The target is a C-type lectin domain-containing protein from the fish group Ostariophysi: MSLLFVLFTASSALGRSFISINITVALTLCPLGWVKFDRRCFSYVSQTLDWASAEAYCLNQGANLASIHSENEYQTVKALIRAYDPKQNPTWLGLNNCQKRRSWFWSDGTKFGYTKWNKGEPNNLNEECCVHMNWRDWNDIPCNLAYPFVCVKSCKLNSVCP

The starting design is an 86-residue helical minibinder: DDEDEAMERAIEKVMEEFKKMSLEEQIKFIEELEKAADELSEIIREKEANGDEDDLDDLEDLYEFVFDVIINAQIYMKREAAKARQ

Structure prediction before any mutation:
């Protein structure tokens, strides 16, 4: 029942009444042009680059290609892509198994665990060791293809995001 | 397609009302939506585990809608902050 209340609150409370509340602003932890969810900042880059060049671009921003560790983070990245590309065309993530076929790595060094593979994926077809996300789910694909991408960086409360 | 267009119009309608809010109201609204996302995720997971498909498609659409609003709201707020710096 709290779901229905939240549903109706989100729809109706938008334009009705909000109680004045003194809340400290938390949305200033991400750089200009980056969106926040939880303690992580995400940025969509529409420039199409191969996987390695996209990772290098993110590194120049103090970030990495996006890693995803929960359903909420998956939806955050998906909604971010949708905001700039409603068709949700293929978009690079930081996932790869190029070093060893059955060993998946996030380029930011975070632990691999959460997955959202498209049906039949990963298929590990010839030289398909990089991962993109589309309107459906994740696919392994050749790393030399050029796609837009999402960067991610973590911000700790005591560490200011640059 | 008809449902996708309705969701897009719903996002636009929400954003029109969001833009009228004060900064403090906007922050609270986003926080409330983040709580809604957590609750929706739990409900969806429980229904899937129990094989309960009643309303599941509607809940999943709402779950995605909530994130669309959260993200569009943040993009708007960041653009406004950038304008204020000039």
């Amino acid at each position: 029942m709290s779901l229905l209340f939240v549903l109706f609150t989100a729809s109706s409370a938008l334009g009705r009444s909000f109680i004045s509340i003194n809340i400290t602003v938390a949305l200033t932890l991400c750089p200009l042009g980056w969106v926040k969810f939880d303690r992580r900042c995400f940025s969509y880059v529409s420039q199409t680059l191969d996987w390695a060049s996209a990772e290098a671009y993110c590194l120049n921003q103090g970030a990495n290609l996006a890693s995803i560790h929960s359903e909420n983070e998956y939806q955050t990245v998906k909604a971010l892509i949708r905001a700039y590309d409603p068709k949700q065309n293929p978009t690079w993530l930081g996932l790869n198994n190029c070093q060893k076929r059955r060993s998946w790595f996030w380029s930011d060094g975070t632990k691999f665990g959460y997955t959202k593979w498209n049906k039949g994926e990963p298929n590990n077809l010839n030289e398909e060791c990089c991962v993109h996300m589309n309107w459906r789910d994740w696919n392994d694909i050749p790393c030399n293809l050029a796609y837009p991408f999402v960067c991610v960086k973590s911000c700790k409360l005591n560490s200011v995001c640059p | 397609d008809d449902e996708d267009e309705a969701m897009e119009r719903a996002i636009e309608k929400v954003m029109e009302e969001f833009k009228k809010m004060s900064l403090e109201e906007q922050i609270k609204f986003i926080e409330e939506l983040e709580k809604a996302a957590d609750e929706l995720s739990e409900i969806i997971r429980e229904k899937e585990a129990n094989g309960d498909e009643d309303d599941l498609d509607d809940l999943e659409d709402l779950y995605e809608f909530v994130f669309d609003v959260i993200i569009n709201a943040q993009i708007y707020m960041k653009r406004e902050a950038a304008k204020a710096r000039q």

The site centers on a target strand carrying Val35, Lys36 and Phe37, and a target helix that runs through Glu71 to Tyr84. The binder lays its third helix across both, with its second helix reaching in beside them. All structures and binding changes here are computational predictions, not measurements. Each round makes substitutions in the baseline, the best design so far.

## Round 1: F67T/D68E

Binder Phe67 nestles among the target's Phe37, Asn72, Gln75 and Thr76, while binder Asp68 forms a salt bridge with target Arg82. What does F67T/D68E do to predicted affinity?

It reduces it sharply, and the starting design remains the baseline. No reliable binding pose emerges. Threonine probably cannot fill the space left by the ring, though the longer acid at position 68 may contribute.

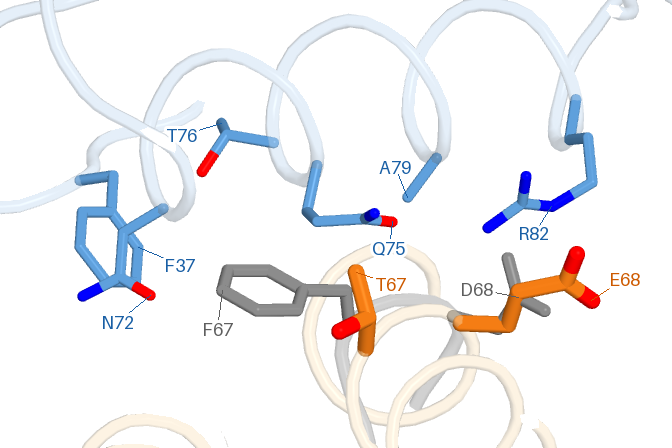
F67T/D68E laid onto the earlier pose, with old side chains in gray, new ones in orange, and target residues including Phe37, Asn72 and Arg82 in blue. These views use one predicted model apiece and draw its polar contacts as dashes; the description keeps to bonds found in a majority of the models.

## Round 2: L62I/F67M

Binder Leu62 only grazes target Leu3, whereas Phe67 sits between the target's strand and helix. Is L62I/F67M expected to bind at least as well as the baseline?

No, it falls far short, and the binder cannot be placed with confidence. Methionine is hydrophobic, but its flexible chain may be a poor stand-in for a flat ring. The isoleucine's effect cannot be separated out.

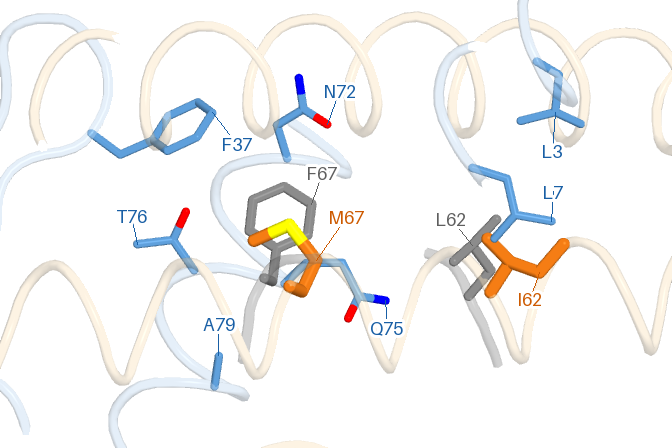
L62I/F67M on the earlier pose, with target Leu3, Leu7, Phe37 and Asn72.

## Round 3: M7L/A36M

Neither Met7, in the binder's first helix, nor Ala36, in its second, touches the target consistently. What is the call on M7L/A36M: keep, cut or indifferent?

Keep: predicted binding improves, and both substitutions enter the baseline. The pose shifts, Met36 rests against target Val6, Thr9 and Ala10, and binder Lys78 gains a hydrogen bond to the backbone of target Cys30. The longer side chain's packing is a plausible cause, although Leu7, still without steady contact, could help indirectly.

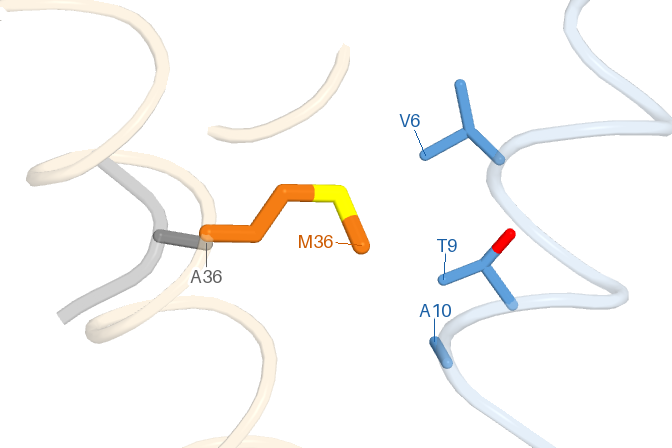
A36M beside target Val6, Thr9 and Ala10.

## Round 4: E64L/R79L

In this baseline, binder Glu64 lies against target Arg82 and forms a salt bridge with it, while binder Arg79 brushes target Tyr84. Should E64L/R79L count as a downgrade?

Yes, a large one in the prediction. The binder shifts, with Leu64 meeting target Gln75 and Leu79 finding no regular partner. Losing the charge pair with Arg82 is a likely cost, since leucine cannot replace it, but the change at 79 may matter too.

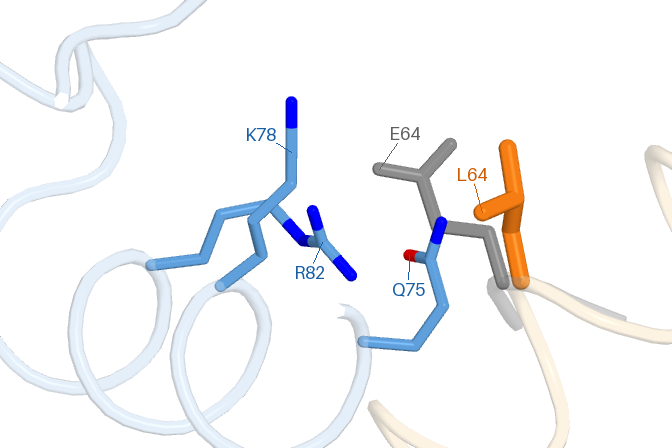
E64L with the target's Gln75, Lys78 and Arg82.

## Round 5: Y63A/F65W

Binder Tyr63 leans on target Glu71 and Gln75 and hydrogen-bonds to both the backbone and side chain of Asn72. Binder Phe65 has no lasting contact. How does Y63A/F65W affect computed affinity?

It lowers it greatly. Ala63 loses touch with the target, and binder Phe67 comes off target Thr76. Trp65 does reach target Val6 and Ala10, and binder Ser41 picks up a hydrogen bond to Asn72, but these gains apparently cannot replace tyrosine's combination of packing and polar bonding.

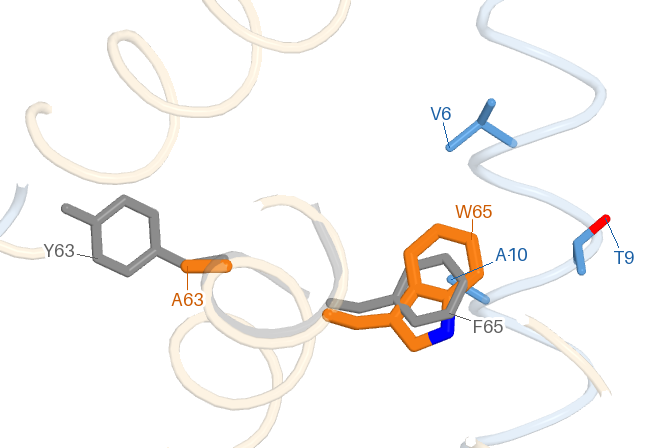
Y63A/F65W near target Val6, Thr9 and Ala10, with the old binder laid onto the new pose.

## Round 6: F65V/F67S

Of these two binder phenylalanines, only Phe67 steadily engages the target, at Phe37 and the adjoining helix. Does F65V/F67S clear the bar set by the baseline?

No, it is predicted to miss by a wide margin, with no dependable pose. Small, polar serine would leave the ring's space largely empty. Valine, which is less comfortable in helices, could add to the damage.

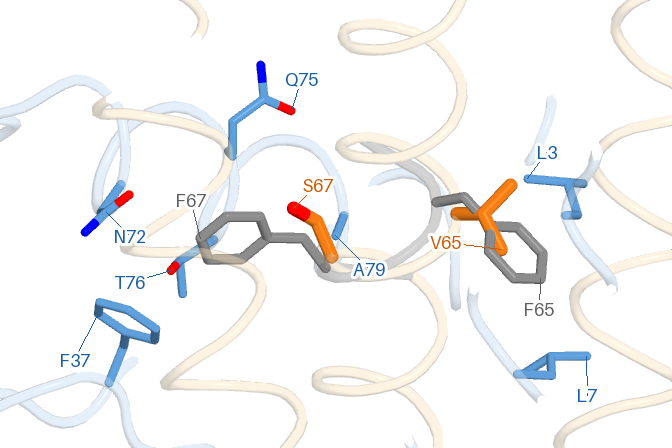
F65V/F67S on the earlier pose, with target Leu3, Leu7, Phe37 and Thr76.

## Round 7: V66I

Binder Val66 sits next to Phe67 on the third helix but has no regular target partner. Is V66I one to keep, cut or shrug at?

Shrug: modelled binding is flat, and the baseline stands. Ile66 makes no steady contact either. As the pose shifts, binder Ile27 meets target Ile23 and binder Lys78 loses its bond to target Cys30, changes that may roughly cancel.

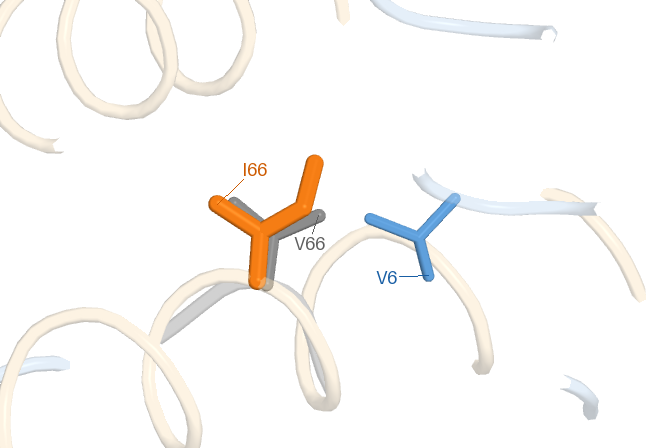
V66I with target Val6.

## Round 8: D38H

Binder Asp38, on the second helix, hydrogen-bonds to target Asn72. Is D38H a step down from the baseline?

No, it is a large predicted upgrade and is carried forward. His38 still bonds to Asn72, but also packs against target Phe37 and hydrogen-bonds to the target's own Asp38. Histidine probably suits this spot because it offers a ring and hydrogen bonding without a negative charge. The gain comes even though binder Glu34 now sits near that target acid and the bond from binder Lys78 to target Cys30 is lost.

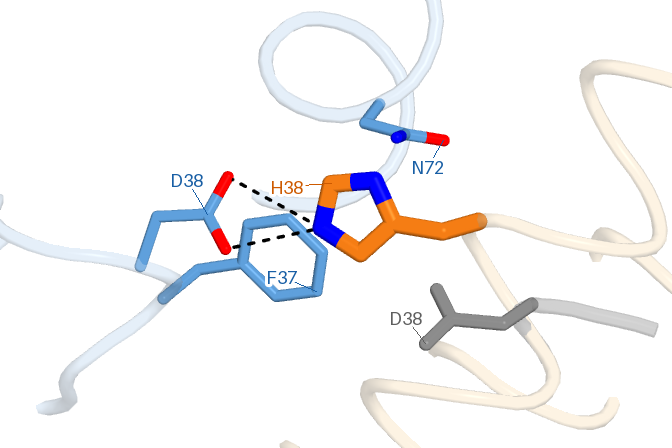
D38H with the target's Phe37, Asp38 and Asn72.

## Round 9: E25L/L40H

Glu25 and Leu40, both on the binder's second helix, lack consistent target contacts. What does E25L/L40H do to predicted affinity?

It leaves it about the same, so neither substitution is adopted. The pose moves, but neither new side chain engages the target, which probably explains why such different chemistry matters so little.

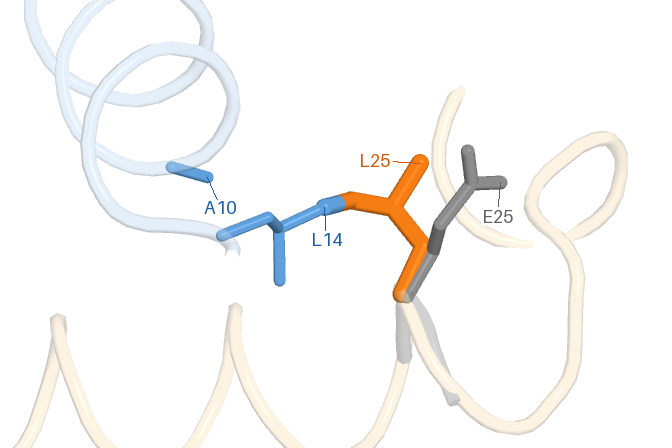
E25L with target Ala10 and Leu14, the old binder laid onto the new pose.

## Round 10: L62Q/D68H

Binder Leu62 now rests on target Leu7, and binder Asp68 still pairs with target Arg82. Does L62Q/D68H at least match the baseline?

No, its computed binding is far weaker. In a shifted pose, Gln62 loses contact, while His68 touches target Ala79 and Arg82 without a salt bridge. Binder Glu34 is no longer close to target Asp38, but that relief seems too small to offset losing a hydrophobic contact and a charge pair together.

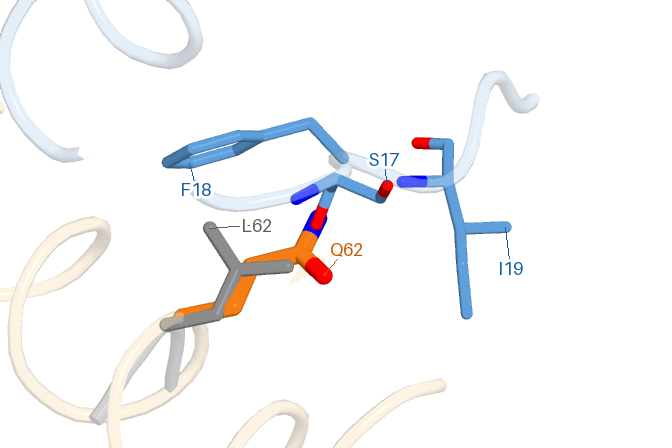
L62Q with target Ser17, Phe18 and Ile19, the old binder laid onto the new pose.

## Round 11: L40V/I71L

Binder Ile71 fits against a hydrophobic patch formed by target Val35, Ala79 and Leu80, while binder Leu40 has no steady partner. Keep L40V/I71L, cut it, or call it even?

Cut it: predicted binding worsens greatly, and no convincing complex forms. Leucine matches isoleucine in size but branches at a different carbon, so the patch may be selective for shape. Val40 might also unsettle the binder's second helix.

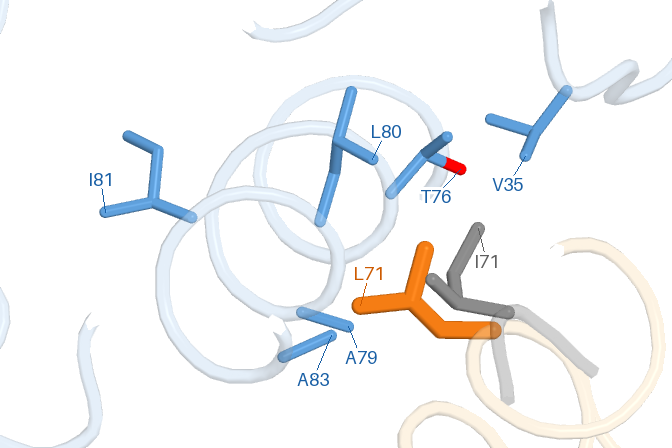
I71L on the earlier pose, with target Val35, Ala79 and Leu80.

## Round 12: E34W

Binder Glu34 has mixed surroundings: a salt bridge with target Lys36, packing against Phe37, and the like charge of target Asp38 nearby. Is E34W a downgrade?

Yes, a severe one by prediction, leaving the binder's placement uncertain. This substitution comes alone, so the loss belongs to it. Tryptophan may simply be too bulky to fit beside the target strand.

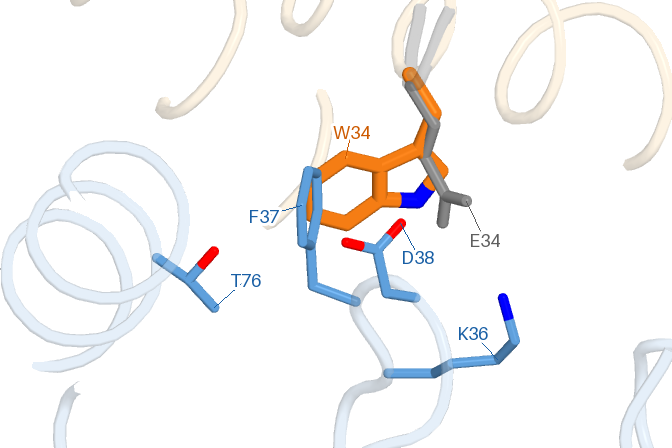
E34W on the earlier pose, with target Lys36, Phe37 and Asp38.

## Round 13: E17L/K28R

Neither Glu17, on the binder's first helix, nor Lys28, on its second, holds a contact with the target. Which way does E17L/K28R move modelled affinity?

It hardly moves, and the baseline stays. The pose adjusts and binder Lys78 regains its bond to the backbone of target Cys30. Leu17 and Arg28 find no stable partners, consistent with the flat result.

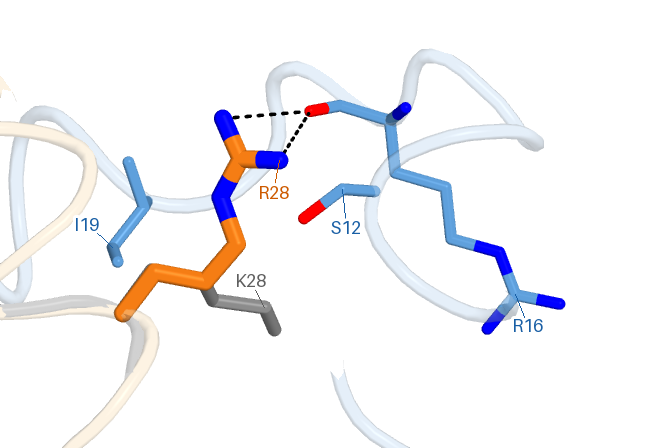
K28R with target Ser12, Arg16 and Ile19, the old binder laid onto the new pose.

## Round 14: F67M/R85K

Binder Phe67 retains its seat among target Phe37, Asn72, Gln75 and Thr76. Arg85, near the binder's end, skims target Leu32. Does F67M/R85K measure up to the baseline?

No, it is predicted to fall well short, with no trustworthy pose. R85K keeps the charge at a marginal contact, and F67M has now fared badly with two different companions, so the missing ring is the likelier cause.

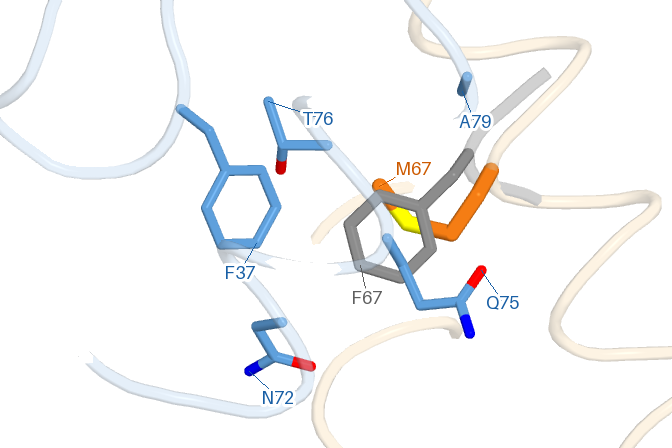
F67M on the earlier pose, with target Phe37, Asn72, Gln75 and Thr76.

## Round 15: E25D/M36L

Binder Met36 now lies against target Leu3, while binder Glu25 remains unengaged. What is the verdict on E25D/M36L: keep, cut or indifferent?

Indifferent: computed binding is level, and the baseline is retained. The binder repositions so that Leu36 just reaches target Leu14 and binder Glu24 meets target Ile23, with Asp25 making no steady contact. The changing partners of position 36 suggest that this flank has no single tight fit.

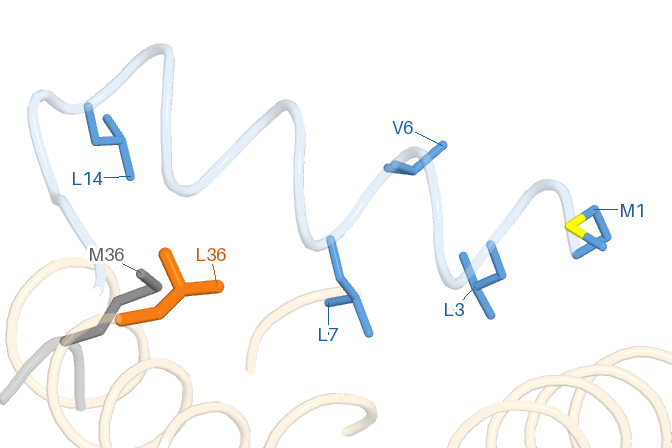
M36L with target Leu3, Val6, Leu7 and Leu14.

## Round 16: E34T/K78N

Binder Glu34 still pairs with target Lys36 and touches Phe37, close to the target's acidic Asp38. Binder Lys78 lies against target Gly33 and hydrogen-bonds to its backbone and to Tyr84. Does E34T/K78N amount to a downgrade?

No, it is a predicted upgrade and becomes the baseline. In the shifted pose, Thr34 keeps the Phe37 contact, shedding both the salt bridge and the charge repulsion. Asn78 stays against Gly33 and bonds to the backbone of target Trp34. Compact, neutral side chains may fit this edge better, though neither substitution can be credited alone.

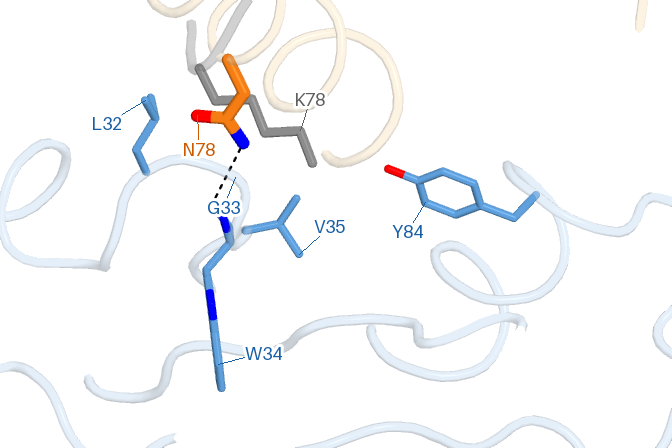
K78N with target Gly33, Trp34 and Tyr84.

## Round 17: I27V

Binder Ile27, on the second helix, contacts target Thr24 and Leu27. What happens to predicted affinity when I27V trims it by a carbon?

Essentially nothing, so Ile27 stays. Val27 loses those contacts, but the pose shifts to bring binder Lys28 and Glu31 against target Ile21, and binder Glu32 against target Phe18. The new packing may make up for the old.

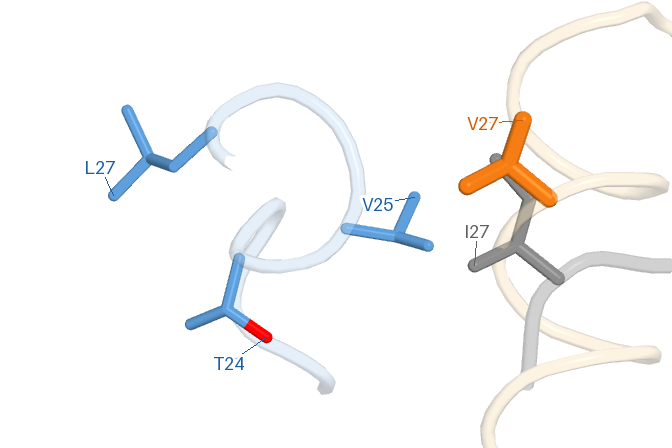
I27V with target Thr24, Val25 and Leu27.

## Round 18: A37G/I75A

Binder Ala37 touches target Phe37, and binder Ile75 leans on target Tyr84. Is A37G/I75A as good as the baseline?

No, its predicted binding is much worse, and no pose can be assigned confidently. Both substitutions remove nonpolar surface that meets an aromatic ring, and glycine also tends to loosen helices. Either could be responsible.

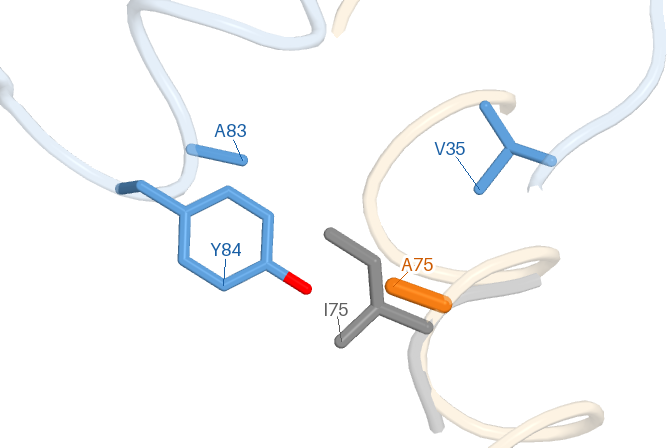
I75A on the earlier pose, with target Val35, Ala83 and Tyr84.

## What this target wants

The best design comes from round 16. It carries M7L/E34T/A36M/D38H/K78N and is predicted to bind far better than the start, with a confidently modelled interface.

Its sequence is: DDEDEALERAIEKVMEEFKKMSLEEQIKFIEELTKMAHELSEIIREKEANGDEDDLDDLEDLYEFVFDVIINAQIYMNREAAKARQ

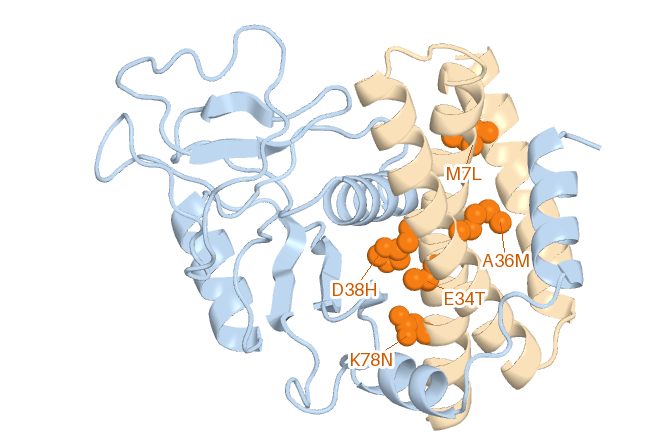
The final complex, with the target in pale blue, the binder in pale orange, and side chains that differ from the start as orange spheres.

The predictions favor a binder whose third helix carries the core of the interface. That means an aromatic Phe67 between target Phe37 and the neighboring helix, Tyr63 packing and hydrogen-bonding around target Asn72, and branched, hydrophobic Ile71 and Ile75 covering target Val35, Ala79, Leu80 and Tyr84. Around that core, binder Asp68 offers a negative charge to target Arg82, while binder Gln74 and Asn78 bond to the target backbone. Much of this evidence comes from paired substitutions, and Gln74 is never varied, so the individual roles are inferred.

On the second helix, the clearest predicted gain is histidine at 38, which engages target Phe37, Asp38 and Asn72 at once. A compact, uncharged residue such as threonine appears to suit position 34. Binder positions 17, 25, 27, 28 and 66 tolerate the substitutions tried, with little change in predicted binding.

The predictions argue against tryptophan at 34, and against variants that remove the rings at 63 or 67, reshape Ile71, trim Ala37 and Ile75 together, or give up a salt bridge to target Arg82. At the center of this site, they suggest that a side chain needs the matching shape as well as hydrophobic character.